# Nanobody design against a toxin-antitoxin system antitoxin

The nanobody covered a mostly helical surface of its target, the antitoxin component of a toxin-antitoxin system, where tyrosines and aliphatic side chains lay among several glutamates.

Target sequence: MYKKNRNIIQFAYDIEECINEVIEEVNGIEYVEFAADKKLIGYVERQLEKIGEAITQIQKLDKNILLQSYNEISYWENIKGMRNRLIHEYWGTSIEMVYEVSLYELEELLEYIKQVRNNVINTN

Starting nanobody: EVQLVESGGRLVRTGGSLRLSCAASGYTFSIGNMGWFRQAPGKEREVVAAIAAVFQGIWYADSVKGRFTISRDNAKNTVYLQMNSLKPEDTAVYYCARRGGRLSEIGDPNVKYYWGQGTQVTVSS

Predicted starting complex, target first:
């Protein structure tokens, strides 16, 4: 297994861990409760930032591996772009976005990232 | 309150193309999955395509893969369905829909979809 493939696998596991942490922490939490919990919001936002950075690192190592799992570049760009949207929409709208992602969009990403890891393992 | 207005349905020939639009209003940016559904005469309403709000992940029914493309323009609160290589089997009323209008309703087991009025697409032989 090439060094880059091992690094891709590690970044994929890092993303999976971040996703699972967010899902566990947000599970069963109503929006009003989430929006009032600055520590939880900060934690989730940091996990989303780590996910975006790990995706960036995977793309640096193999620009096509993510597209093999989900063949739409704008999807991956939107995940990486989440950090910039959090910075510019700090109050109100950004909290709603973070909650929406945490509840409804991370499980799909988890499946795509598992496919990336499996594809790398199976090609060697 | 979320209001959804579909437009663009009309009569087209087999093999033709058509683009549907769904404008959302009444609340802040559309929250949750947005989708296109259709109901042919004598059939149950079925999901055709869906797009997520933030990451914009996309799902298609097998019957339309490769022929239909869903997209969204969040600045315009609008979702589109580009339909190519249309077949008579695509004849239906097309509805856009979204899950729950208010964030306080996310996670509530009684959350309802909000539906548009529908737009008729007819594909002639």
């Amino acid at each position: 297994m090439y060094k880059k493939n091992r690094n891709i696998i590690q970044f994929a596991y890092d993303i999976e861990e971040c996703i699972n942490e967010v899902i566990e922490e947000v599970n069963g939490i109503e929006y009003v409760e989430f929006a009032a919990d600055k520590k939880l919001i900060g934690y989730v936002e940091r996990q989303l930032e780590k996910i975006g950075e790990a995706i960036t690192q995977i793309q640096k190592l193999d620009k096509n591996i993510l597209l093999q799992s989900y063949n739409e570049i704008s999807y991956w760009e939107n995940i990486k772009g989440m950090r910039n949207r959090l910075i510019h929409e700090y109050w109100g709208t950004s909290i709603e976005m973070v909650y929406e992602v945490s509840l409804y969009e991370l499980e799909e990403l988890l499946e795509y990232i598992k496919q990336v890891r499996n594809n790398v393992i199976n090609t060697n | 309150e979320v209001q959804l207005v579909e437009s663009g349905g009309r009569l087209v020939r087999t093999g033709g193309s058509l683009r549907l639009s769904c404008a959302a209003s009444g609340y802040t940016f559309s929250i949750g999955n947005m989708g296109w559904f259709r109901q042919a005469p004598g059939k149950e309403r079925e999901v055709v395509a869906a797009i997520a709000a933030v990451f914009q992940g996309i799902w298609y029914a097998d019957s339309v893969k490769g022929r239909f493309t869903i997209s969204r323009d969040n600045a315009k609160n609008t979702v589109y369905l580009q339909m190519n290589s249309l077949k008579p089997e695509d004849t239906a009323v097309y509805y856009c829909a979204r899950r729950g209008g208010r964030l306080s309703e996310i996670g509530d087991p009684n959350v309802k979809y909000y539906w548009g009025q529908g737009t008729q697409v007819t594909v002639s032989s």

At the start, binder CDR2 residues Val54 and Phe55 rested against target Tyr75, Ile79, Met97 and Val101, while CDR3 reached target Tyr104. Numbering is sequential along each chain and follows no antibody scheme. All structures and outcomes here were computed rather than measured, so real binding may differ.

1. Predicted binding with L103R held level with the starting design. In CDR3, Leu103 had packed against target Tyr31 and Glu96, whereas arginine only brushed target Tyr104, Glu108 and Tyr112. The leucine's packing seemed dispensable, and the start remained the incumbent, or best design so far.

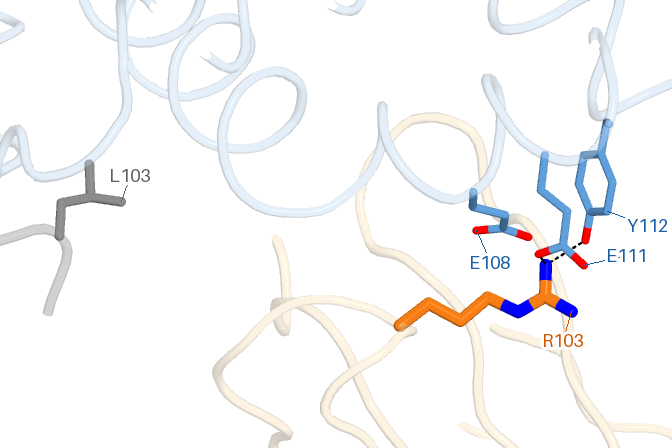
L103R near target Glu108, Glu111 and Tyr112, with the old binder laid onto the new pose, the old side chain gray, the new one orange and target residues blue. Throughout, dashed lines are the polar contacts of just the one model drawn; only those that persist from model to model count as bonds in the text.

2. Once T28K/Q56N was made, the modelled interaction was undermined. CDR1 position 28 lost its faint contact with target Glu96, and CDR2 Asn56 grazed the same residues as glutamine had. Binder Asn33 gained a hydrogen bond to target Glu100, so the contacts did not explain the decline.

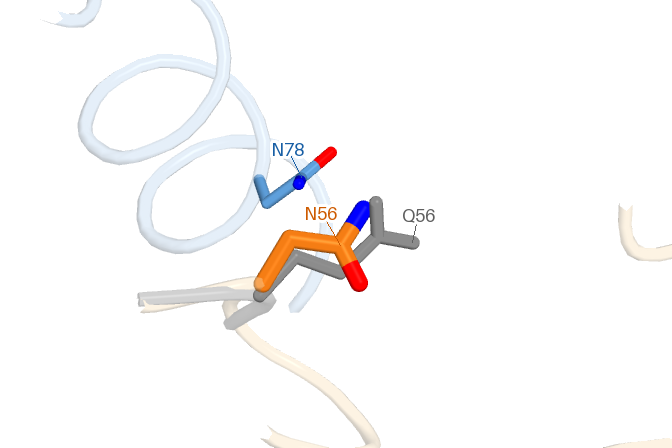
Q56N beside target Asn78.

3. Relative to the incumbent, I58T left the predicted association about the same. This CDR2 position kept its backbone hydrogen bond to target Tyr70, and the threonine hydroxyl also bonded to that residue, perhaps merely replacing a bond to water.

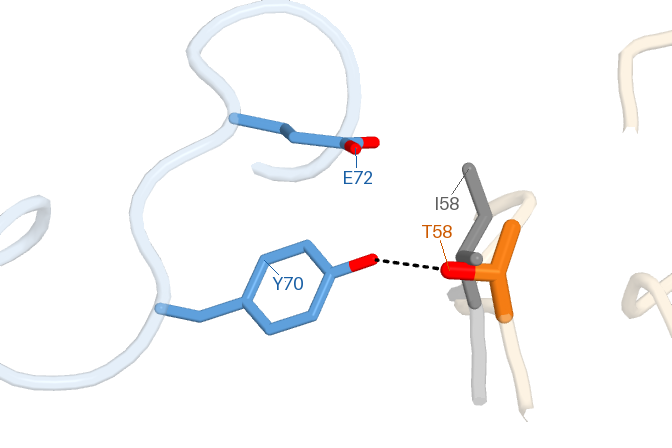
I58T with target Tyr70 and Glu72.

4. Computed affinity improved after G57S/L103M, and this candidate became the incumbent. Where CDR2 Gly57 had hardly met the target, serine packed against target Tyr70 and Tyr75 and hydrogen-bonded to target Glu108. Binder Met103 gave up the leucine's packing and only skimmed target Tyr104 and Glu108. The contacts suggested serine as the contributor, but neither mutation was tested alone.

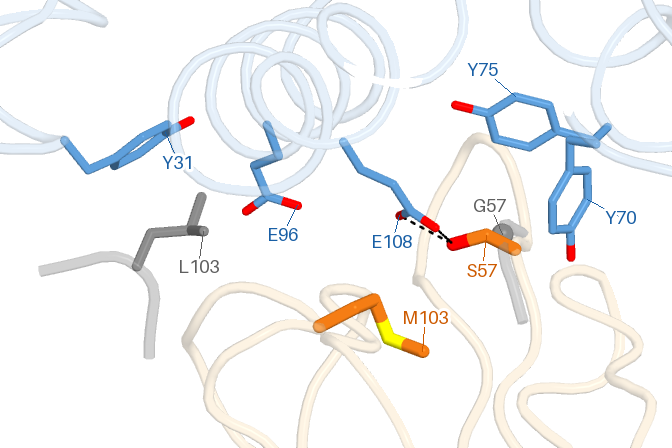
G57S/L103M with target Tyr31, Tyr70, Tyr75, Glu96 and Glu108.

5. In the N33L/F55E/R102P variant, predicted recognition was far poorer, and the nanobody could not be placed reliably. Binder Phe55 had nestled against target Tyr75, Ile79, Val101 and Glu105, binder Arg102 had formed a salt bridge with target Glu107, and CDR1 Asn33 had made only light contact. Putting a carboxylate in a largely hydrophobic site and removing the salt bridge were both plausible causes.

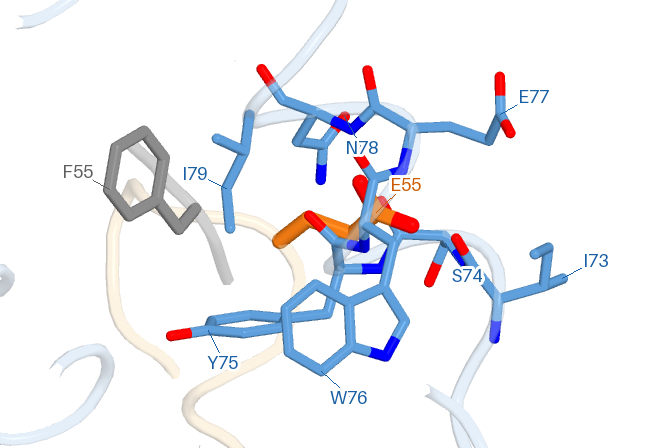
F55E laid onto the earlier design's pose, with target residues including Tyr75, Asn78 and Ile79.

6. Predicted binding with Q56T/S104R worsened. Binder Thr56 replaced glutamine's glancing contacts with a hydrogen bond to target Asn78, and CDR3 position 104, previously without a steady partner, formed a salt bridge with target Glu107. These apparent gains left the loss unexplained.

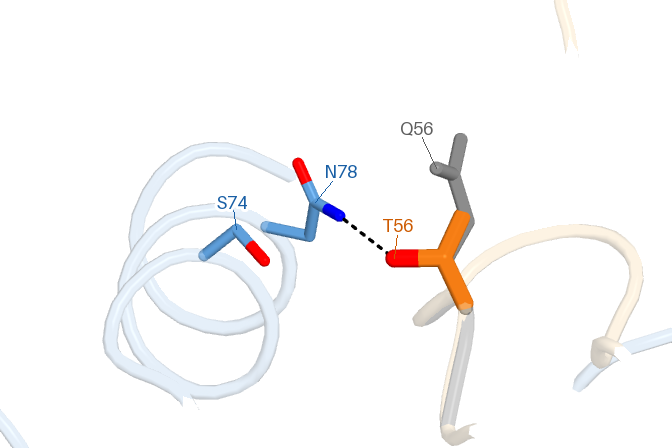
Q56T with target Ser74 and Asn78.

7. Once G100K/G101Q/R102M was made in CDR3, the computed interaction weakened. Binder positions 100 and 101 still only brushed target Tyr104. Binder Met102 packed against target Leu103 and Tyr104 but could not replace arginine's salt bridge to target Glu107, a likely cost that this candidate did not isolate.

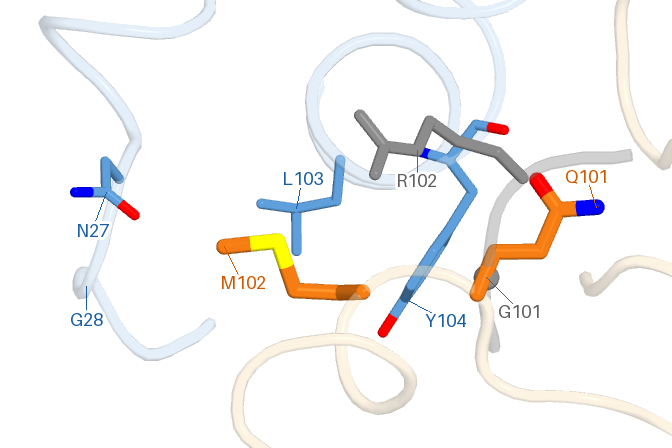
G101Q/R102M with target Asn27, Gly28, Leu103 and Tyr104, the old binder laid onto the new pose.

8. Relative to the incumbent, V54Y/S57I weakened the predicted association. Binder Tyr54 kept most of valine's neighbors but lost target Met82, while binder Ile57 traded the hydrogen bond to target Glu108 for packing against it and target Tyr112. Binder Ala52 and Ala53 lost their packing on target Glu105 and Glu100, respectively, suggesting that the added bulk shifted CDR2.

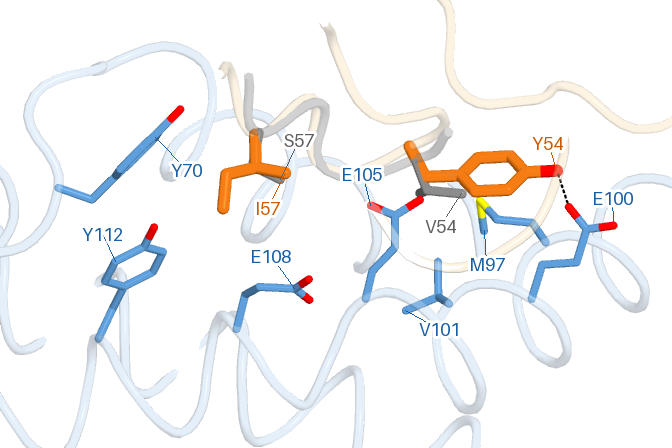
V54Y/S57I with target Tyr70, Met97, Glu100, Val101, Glu105, Glu108 and Tyr112.

9. Expected affinity after V54Y/S57I/G100F was about that of the incumbent, which stayed in place. Binder Phe100 packed against target Glu100, where glycine had only grazed target Tyr104. The alanine contacts were still missing, but new hydrogen bonds joined binder Tyr54 to target Glu100 and the binder Ser104 backbone to target Glu108. As the only difference from candidate 8, G100F appeared to offset the CDR2 penalty.

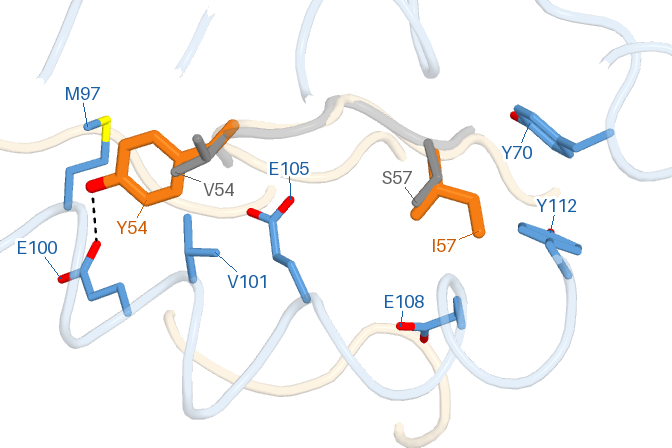
V54Y/S57I in this candidate, with target residues including Tyr70, Glu100, Glu105 and Glu108.

10. In the G100E variant, predicted recognition was better, and the mutation was carried forward. The new CDR3 glutamate packed against target Tyr104, which glycine had scarcely reached, although binder Ala52 and Ser57 lost packing on target Glu105 and Tyr70, respectively. On such an acidic surface, added side-chain contact seemed a likelier explanation than charge, consistent with the effect of phenylalanine here.

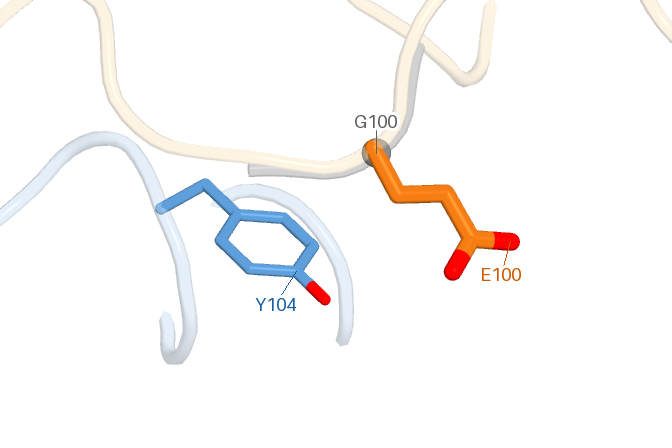
G100E beside target Tyr104.

11. Modelled binding with V54T/S57I/R102W worsened sharply, leaving no trustworthy pose. Binder Val54 had sat against target Met82, Met97 and Val101, an unpromising setting for a threonine hydroxyl. The other mutations removed the side chains that bonded to target Glu108 and Glu107, so the loss could not be assigned to one change.

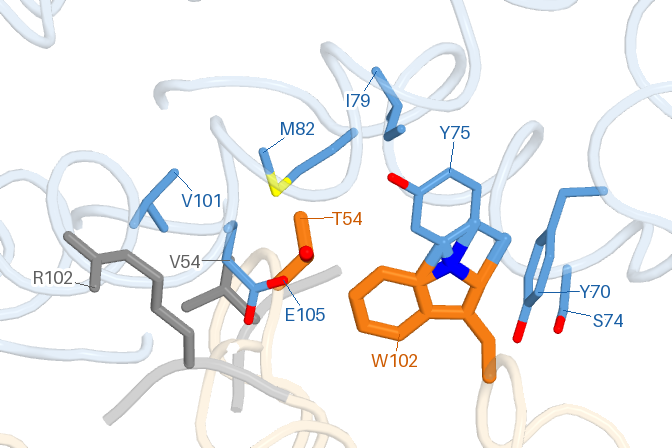
V54T/R102W with target residues including Tyr75, Ile79, Met82, Val101 and Glu105.

12. Once G32Y/Q56S/E100F was made, the predicted interaction was undermined. CDR1 Tyr32 added packing on target Glu96 and Glu100 and a hydrogen bond to the former, and binder Ser56 bonded to target Asn78. Binder Phe100 replaced packing on target Tyr104 with a backbone hydrogen bond. Meanwhile, binder Ala53 and Val54 lost packing on target Glu100, and Ala53 lost its backbone bond to target Glu105. This loosening of CDR2 may have outweighed the additions.

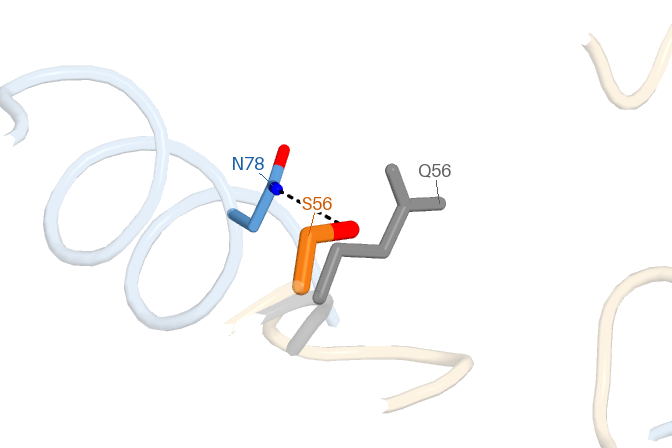
Q56S beside target Asn78.

13. Relative to the incumbent, M103K greatly weakened the computed association. Methionine had touched target Glu108 only lightly, and lysine found no lasting partner. So small a contact change did not explain the result, nor did positive charge alone, since arginine had been tolerated here in the starting design.

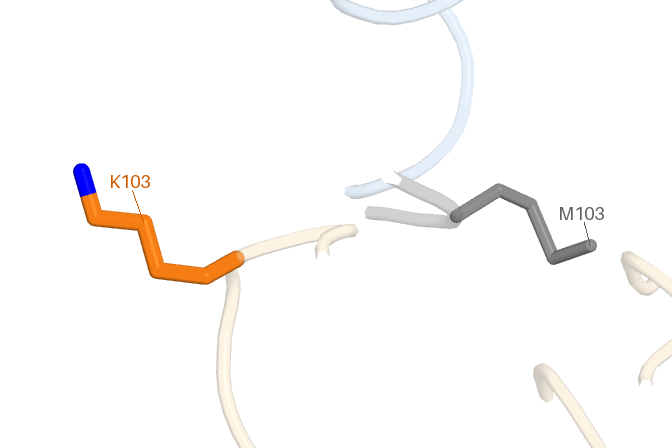
M103K with the old binder laid onto the new pose and no target residue close enough to draw.

14. Predicted affinity after I31M/G32Y/F55R was greatly reduced, and no dependable arrangement of the complex emerged. In CDR1, Ile31 had packed against target Glu96 and Glu100, and Gly32 had grazed the latter. As in candidate 5, a charged residue replaced binder Phe55 at its hydrophobic site, a reasonable suspect, though the CDR1 mutations may have contributed.

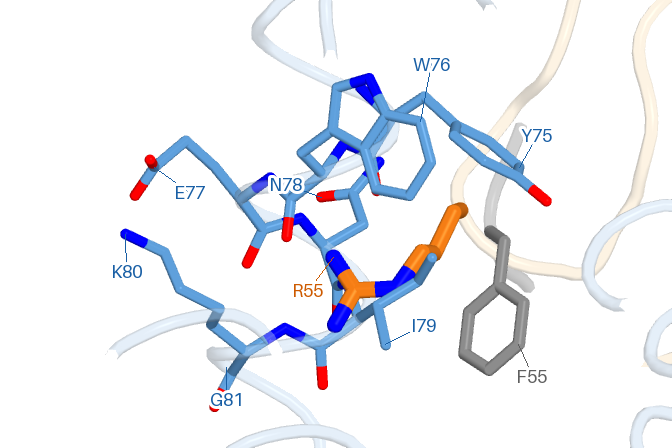
F55R laid onto the earlier design's pose, with target residues including Tyr75, Asn78 and Ile79.

15. In the S30P/A52V variant, modelled recognition was far poorer. CDR1 position 30 went from no steady contact to brushing target Glu96, CDR2 Val52 pressed more closely on target Glu105 than alanine had, and binder Arg98 gained a salt bridge with target Glu100. The contacts gave no clear cause, although proline or branched valine could have strained its loop.

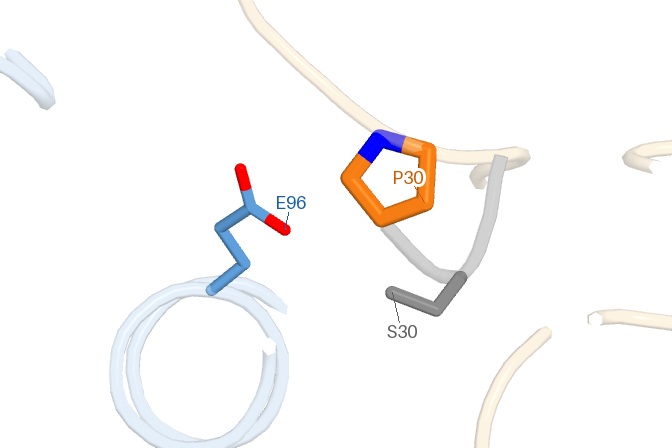
S30P near target Glu96, the old binder laid onto the new pose.

16. Predicted binding with S57H worsened greatly. Histidine packed against target Tyr70, Tyr75, Glu108 and Tyr112 and hydrogen-bonded to the last of these. However, serine's bond to target Glu108 disappeared, as did the packing of binder Glu100 on target Tyr104. This single mutation suggested that a small hydrogen-bond donor suited the site better than a ring with broader contact.

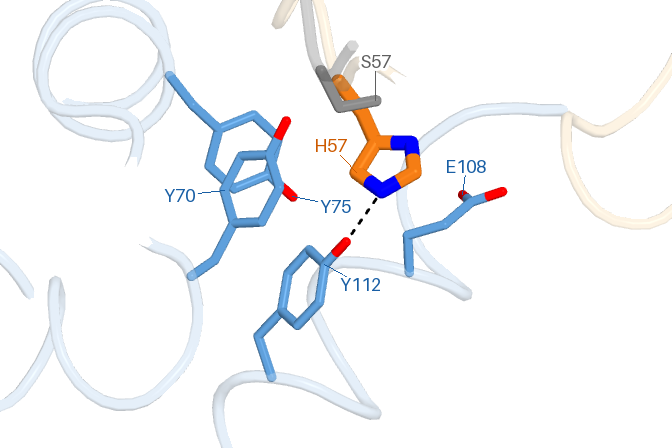
S57H with target Tyr70, Tyr75, Glu108 and Tyr112.

17. Once Q56G/I58L/Y113K was made, the predicted interaction was strengthened, and this candidate became the incumbent. Binder Leu58 kept the backbone bond to target Tyr70 and added packing on target Glu72. Binder Gly56 remained in faint contact, and CDR3 position 113 still had no steady partner. Binder Ala52 and Ser57 regained packing on target Glu105 and Tyr70, while binder Glu100 lost its packing on target Tyr104. Glycine's flexibility or leucine's shape may have helped CDR2 settle, but no mutation was isolated.

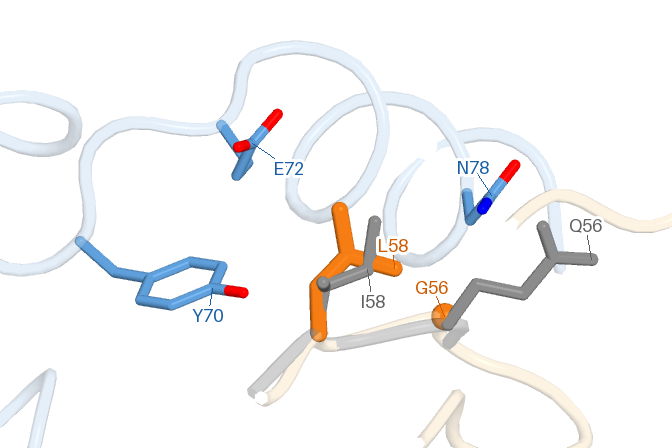
Q56G/I58L with target Tyr70, Glu72 and Asn78.

Candidate 17 was the best design overall. It carried Q56G/G57S/I58L/G100E/L103M/Y113K, had a confidently modelled interface and was predicted to bind far better than the start.

Final nanobody: EVQLVESGGRLVRTGGSLRLSCAASGYTFSIGNMGWFRQAPGKEREVVAAIAAVFGSLWYADSVKGRFTISRDNAKNTVYLQMNSLKPEDTAVYYCARREGRMSEIGDPNVKKYWGQGTQVTVSS

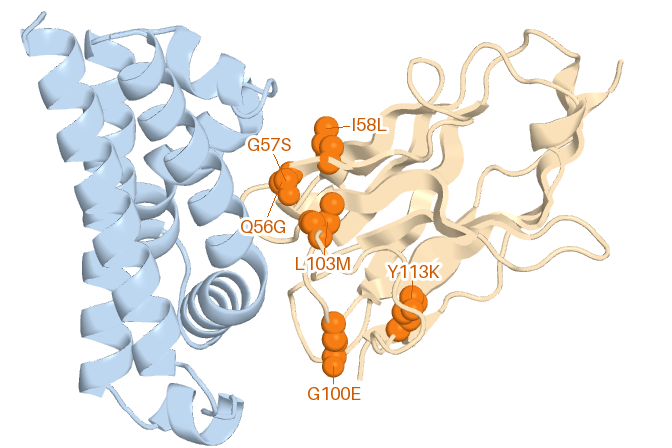
The whole final complex, with the target pale blue, the binder pale orange and side chains that differ from the start as orange spheres.

For this target, the predictions favored an interface carried by CDR2. Hydrophobic binder Val54 and Phe55 covered target Tyr75, Ile79, Met82, Met97 and Val101, while the backbone of binder residues 53 to 55 bonded to target Glu105. Around this core, the favored binder had alanines at 52 and 53, glycine at 56, a small donor at 57 for target Glu108, and leucine at 58 beside target Tyr70 and Glu72. In CDR3, the predictions favored glutamate over glycine at 100, methionine over lysine at 103, and Arg102 lying on target Tyr104 and paired with target Glu107. CDR1 added Phe29 against target Thr93, Glu96 and Met97, and Asn33 bonded to target Glu100.

The clearest binder residues to avoid were His57 and Lys103, each tested alone. Charge at 55, replacement of Arg102 and the S30P/A52V pair were disfavored only in combinations. Extra hydrogen bonds or salt bridges often came without any predicted gain, so preserving the fit of CDR2 appeared more useful than adding contacts around it.